User: The target is a carboxyltransferase domain-containing protein.

Target sequence: MQRARCYLLGESAVVLELEPPVTLASQKRIWRLTQRLSDMEGIAEVIPGMNNITVVLLEPENKALDAIERLQRWWEESEALEPESRHITIPVVYGGSAGPDLGVVAQHCGMRERDVVELHSSIDYVVWFLGFQPGFPYLGGLPERLATPRRGEPRLSVPAGSVGIGGSQTGIYPLATPGGWQLIGHTPLRLFDPTRDAPVLLAPGDTVRFVPQKEGVC

Starting binder: MELSEVYDELSKALKEAKETGNTERFKKVFDKYWKEARELGDEAAFFILEYYLFRFYFEVEAR

All structures and binding outcomes here are computed, not measured. Is the E43R mutant predicted to bind less well than the starting design?

Reply: Yes, far less well. Glu43, on the binder's third helix, forms a salt bridge with the target's Arg150. With arginine there, no reliable complex emerges, probably because attraction gives way to repulsion between positive charges.

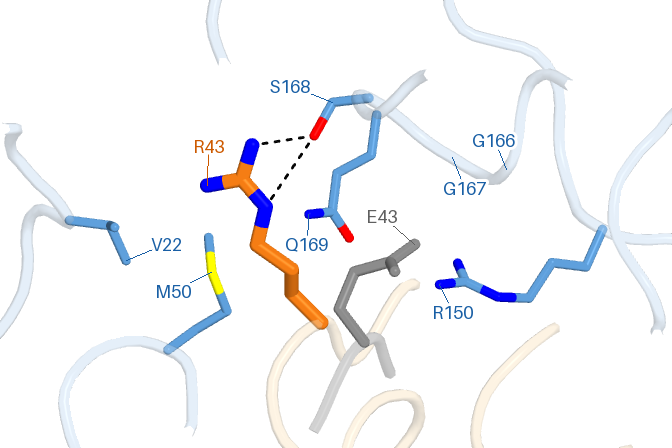
E43R near the target's Arg150 and Ser168, with the old side chain gray, the new one orange and target residues blue. Only one of the repeated predictions is pictured each time, with dashes for its possible hydrogen bonds; a bond that most other predictions lack is treated as absent in the text.

User: Might the D8E mutant be expected to bind more poorly?

Reply: No, binding should be similar. Asp8, on the binder's first helix, only grazes the target's Gly10, and the longer glutamate finds no lasting partner. The starting design remains the running best.

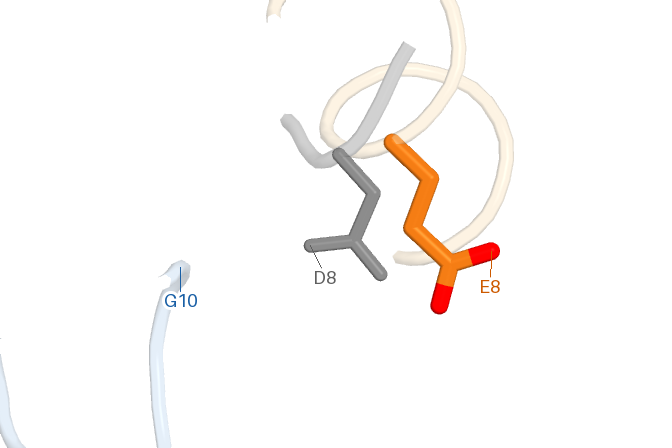
D8E beside the target's Gly10.

User: My colleague thinks R38Y weakens binding. Do the predictions agree?

Reply: No, they favor it, making this mutant the running best. Arg38, on the binder's second helix, hydrogen-bonds to the backbone of the target's Arg150 and Arg151 and touches Arg151 and Gly152. Tyrosine gives up those bonds but lies against all three residues. A broad, uncharged ring plausibly suits this arginine-rich loop.

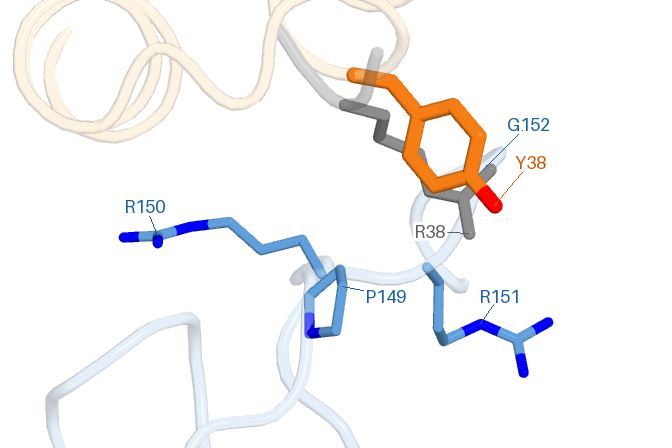
R38Y beside the target's Arg150, Arg151 and Gly152.

User: How would binding shift with Y7W and E61I?

Reply: It is predicted to strengthen, so both are kept. The binder's Tyr7 rests on the target's Leu9, Gly10 and Ala13. Tryptophan leaves Gly10, reaches Thr54 and Val56, and hydrogen-bonds to Ser12. Nearby, the binder's Ser4 and Asp8 gain hydrogen bonds to the backbone of the target's Gly10 and Glu11, respectively. Position 61 makes no lasting contact either way, so the larger ring is the likelier cause, though it is not tested alone.

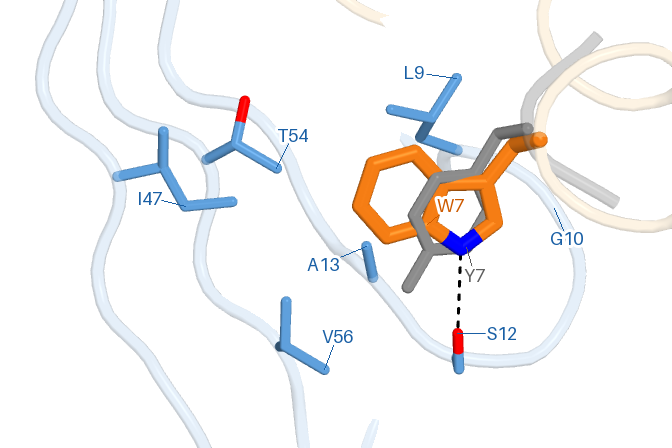
Y7W among the target's Leu9, Ser12, Ala13, Thr54 and Val56.

User: With D8E, K27I and E36I, would the complex be more or less stable?

Reply: Less stable, by prediction, so none is kept. The binder's Glu8 retains the backbone bond to the target's Glu11, still close to that like charge, but loses Gly10. Positions 27 and 36, on the second helix, stay clear of the target. These small contact changes do not explain the decline well.

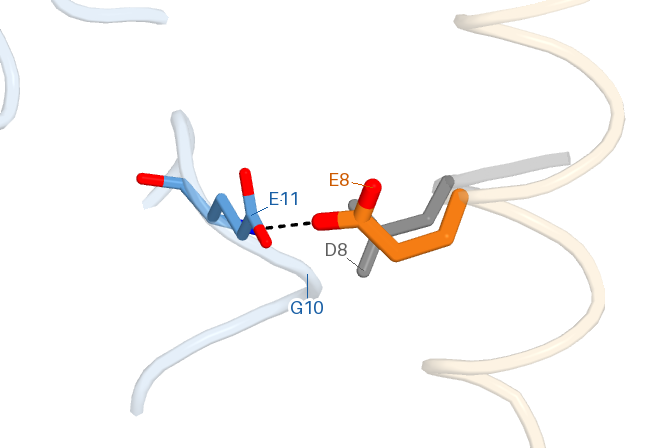
D8E beside the target's Gly10 and Glu11.

User: Before I order L53G, does it hurt binding?

Reply: No, it is predicted to be essentially neutral, and the running best stands. The binder's Leu53 touches the target's Pro178, which glycine cannot reach. Meanwhile, the binder's Glu50 and Phe54 pick up packing on the target's Phe132 and Leu175, respectively, perhaps compensating.

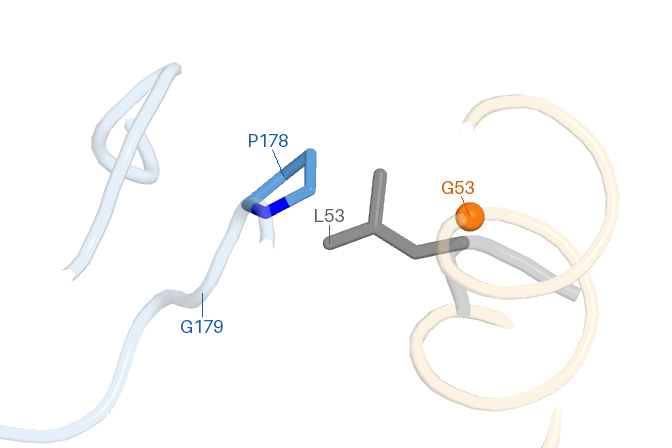
L53G near the target's Pro178 and Gly179.

User: Does the mutant with D8E and K28E bind less well than the running best?

Reply: Yes, far less well in the model, so it is dropped. The binder's Glu8 loses the target's Glu11 and only brushes Gly10. Its Ser4 and Trp7 lose their hydrogen bonds, and Trp7 leaves the target's Thr54. Position 28 has no steady contact, so any effect of its charge reversal is presumably indirect.

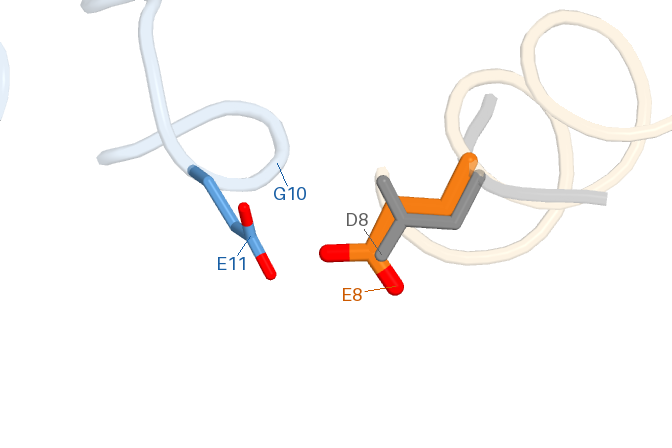
D8E near the target's Gly10 and Glu11.

User: Might D8E with F58M be expected to bind more poorly?

Reply: Yes, much poorer binding is expected, and neither is kept. The binder's Phe58 covers the target's Leu175 and Thr177, whereas flexible methionine settles on neither. Glu8 touches only the target's Gly10, and the binder's Ser4 and Trp7 again lose their hydrogen bonds. Two separate patches suffer, so the blame cannot be assigned.

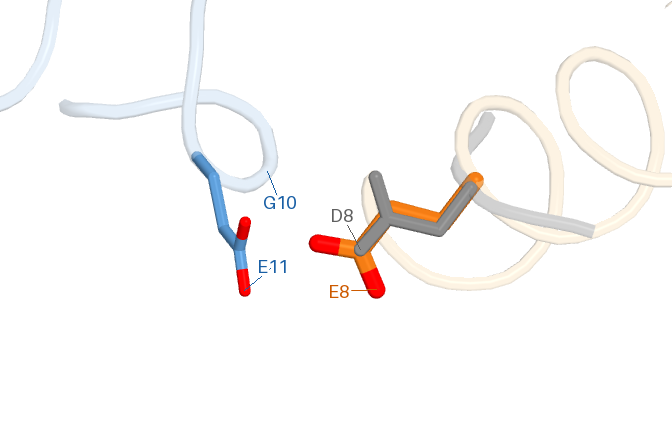
D8E with the target's Gly10 and Glu11.

User: My colleague suspects Y51T with L53I binds more poorly. What is your opinion?

Reply: The predictions agree, by a wide margin, so the running best holds. The binder's Tyr51 hydrogen-bonds to the target's Glu45 and packs against it, Ile47 and Phe132. Threonine only skims the target's Met50 and Phe132, while Ile53 keeps leucine's contact with Pro178. The binder shifts, and its Ser4 and Trp7 lose their hydrogen bonds. Since position 53 tolerates even glycine, losing the tyrosine is the likelier cause.

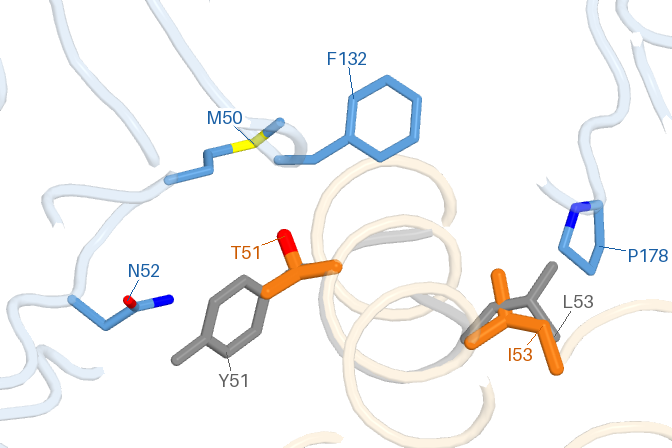
Y51T and L53I near the target's Met50, Phe132 and Pro178, with the old binder laid onto the new pose.

User: How would binding shift with D8E, T23E and Y52F?

Reply: It is predicted to strengthen, and all three join the running best. The binder's Glu8 reproduces aspartate's contacts with the target's Gly10 and Glu11, including the backbone bond. Positions 23 and 52 have no steady target contact before or after. The contacts do not explain the gain, and no single replacement can take credit.

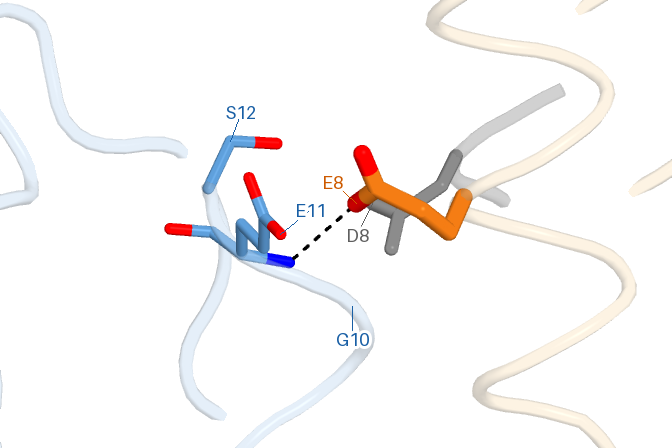
D8E beside the target's Gly10, Glu11 and Ser12.

User: Would E43R with F54Y make the complex more or less stable?

Reply: Far less stable, as modelled, so both are discarded. No dependable pose remains. Previously, the binder's Glu43 pairs with the target's Arg150, and its Phe54 nestles against the target's Phe132, Gln133, Leu175 and Thr177. E43R alone is similarly disruptive, so this says little about tyrosine's added hydroxyl.

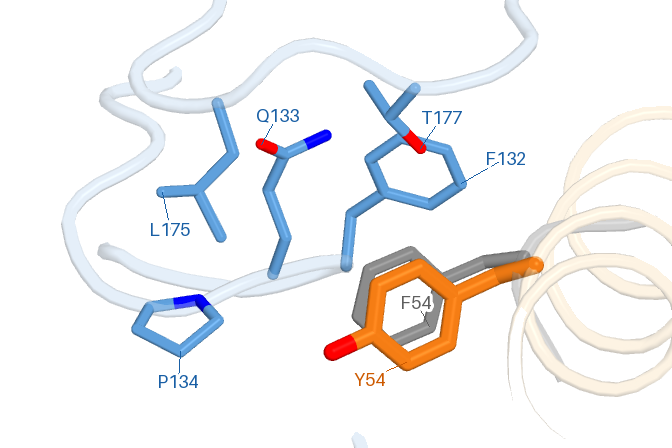
F54Y near the target's Phe132, Gln133, Leu175 and Thr177.

User: Before I order E43M with F46R, do they hurt binding?

Reply: Yes, predicted binding suffers badly, with no credible pose, and neither is kept. The binder's Glu43 and Phe46 both engage the target's Arg150. Methionine cannot form the salt bridge, and arginine swaps a packing ring for a like charge. Either could be responsible.

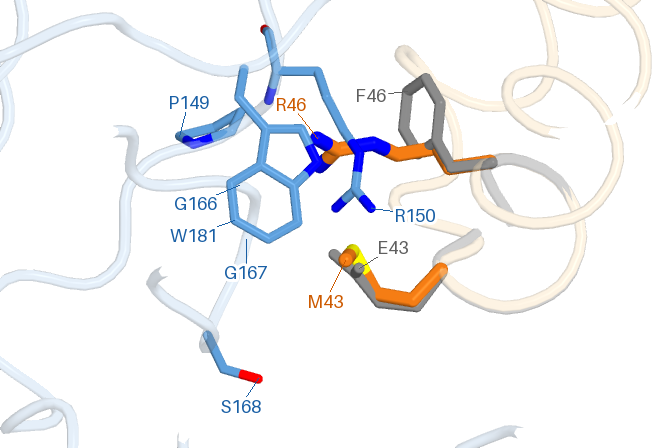
E43M and F46R near the target's Arg150 and Trp181, with the mutant laid onto the earlier design's pose.

User: Does the mutant with Y38E and L53F bind less well?

Reply: Yes, the prediction is weaker, leaving the running best unchanged. The binder's Glu38 hardly reaches the target's Arg150 and Gly152, suggesting that opposite charge cannot replace the ring's packing. Phe53 adds the target's Leu156 to leucine's contacts with Pro154 and Pro178. However, the binder's Glu50 loses its hydrogen bond to the target's Trp181, and its Phe58 leaves Leu175.

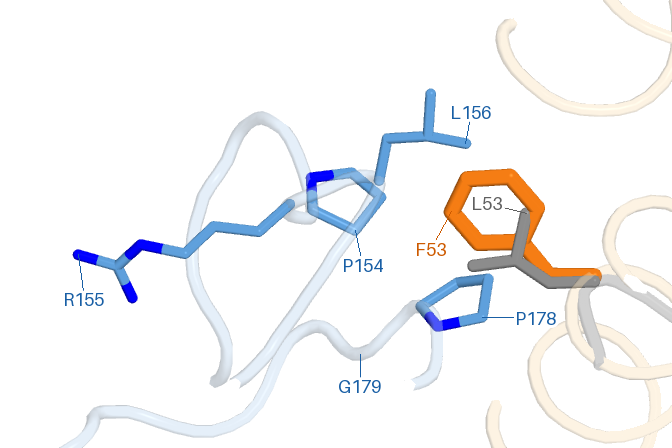
L53F beside the target's Pro154, Leu156 and Pro178.

User: Might L3S, F54D and F58L together be expected to bind more poorly?

Reply: Yes, poorer binding is expected, so none is kept. The binder's Asp54 still touches the target's Phe132 and hydrogen-bonds to Gln133, while Leu58 moves to Phe132. Neither covers the target's Leu175 and Thr177 as both phenylalanines do, which probably matters. The binder's Phe47 also loses the target's Phe132 and Tyr138. Position 3 only grazes the target's Leu9 either way.

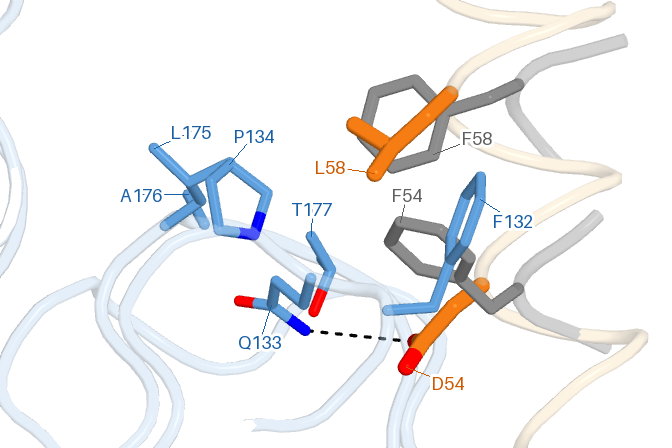
F54D and F58L near the target's Phe132, Gln133, Leu175 and Thr177.

User: My colleague thinks L3R, F30Y and F47L together weaken binding. Is that so?

Reply: Yes, greatly, according to the model, so all are dropped. The binder's Phe47 sits among the target's Ile47, Phe129, Phe132 and Tyr138, whereas leucine only brushes Tyr138 and Arg150. The binder's Tyr30 largely loses phenylalanine's contact with the target's Pro154, and position 3 still just skims Leu9. Underfilling the aromatic pocket is a plausible cause, though not an isolated one.

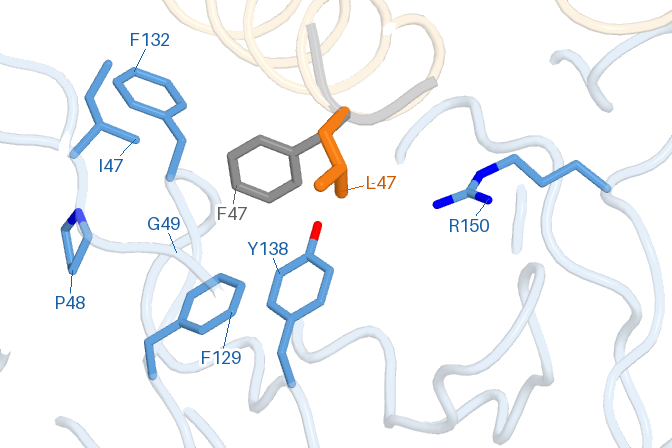
F47L among the target's Ile47, Phe129, Phe132 and Tyr138.

User: Which design comes out best overall?

Reply: The one carrying Y7W, D8E, T23E, R38Y, Y52F and E61I, which is predicted to bind far better than the start.

Final binder: MELSEVWEELSKALKEAKETGNEERFKKVFDKYWKEAYELGDEAAFFILEYFLFRFYFEVIAR

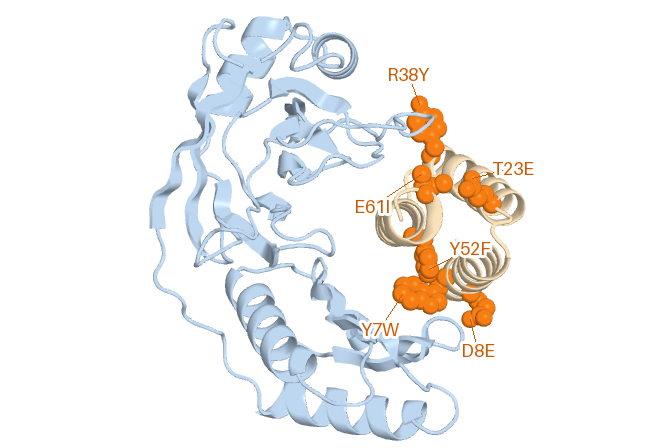
The whole final complex, with the target pale blue, the binder pale orange and side chains that differ from the start as orange spheres.

User: What does this target want from a binder?

Reply: Around the target's Arg150, the predictions favor acidic binder residues at 43 and 50 and aromatic rings at 34, 38 and 46. Of these, only positions 38 and 43 are changed alone.

Mutants with several replacements suggest keeping the binder's Phe47 in the aromatic pocket, Tyr51 against the target's Glu45, and Phe54 and Phe58 over the target's Leu175 and Thr177. They also favor the binder's Phe30 on the target's Pro154, and Trp7 on the strands bearing the target's Leu9 and Val56. Binder position 8 accepts aspartate or glutamate, and Leu53 appears dispensable.

The predictions argue against placing positive charge at 43, facing the target's Arg150, and against trading the interface rings for smaller or more flexible side chains.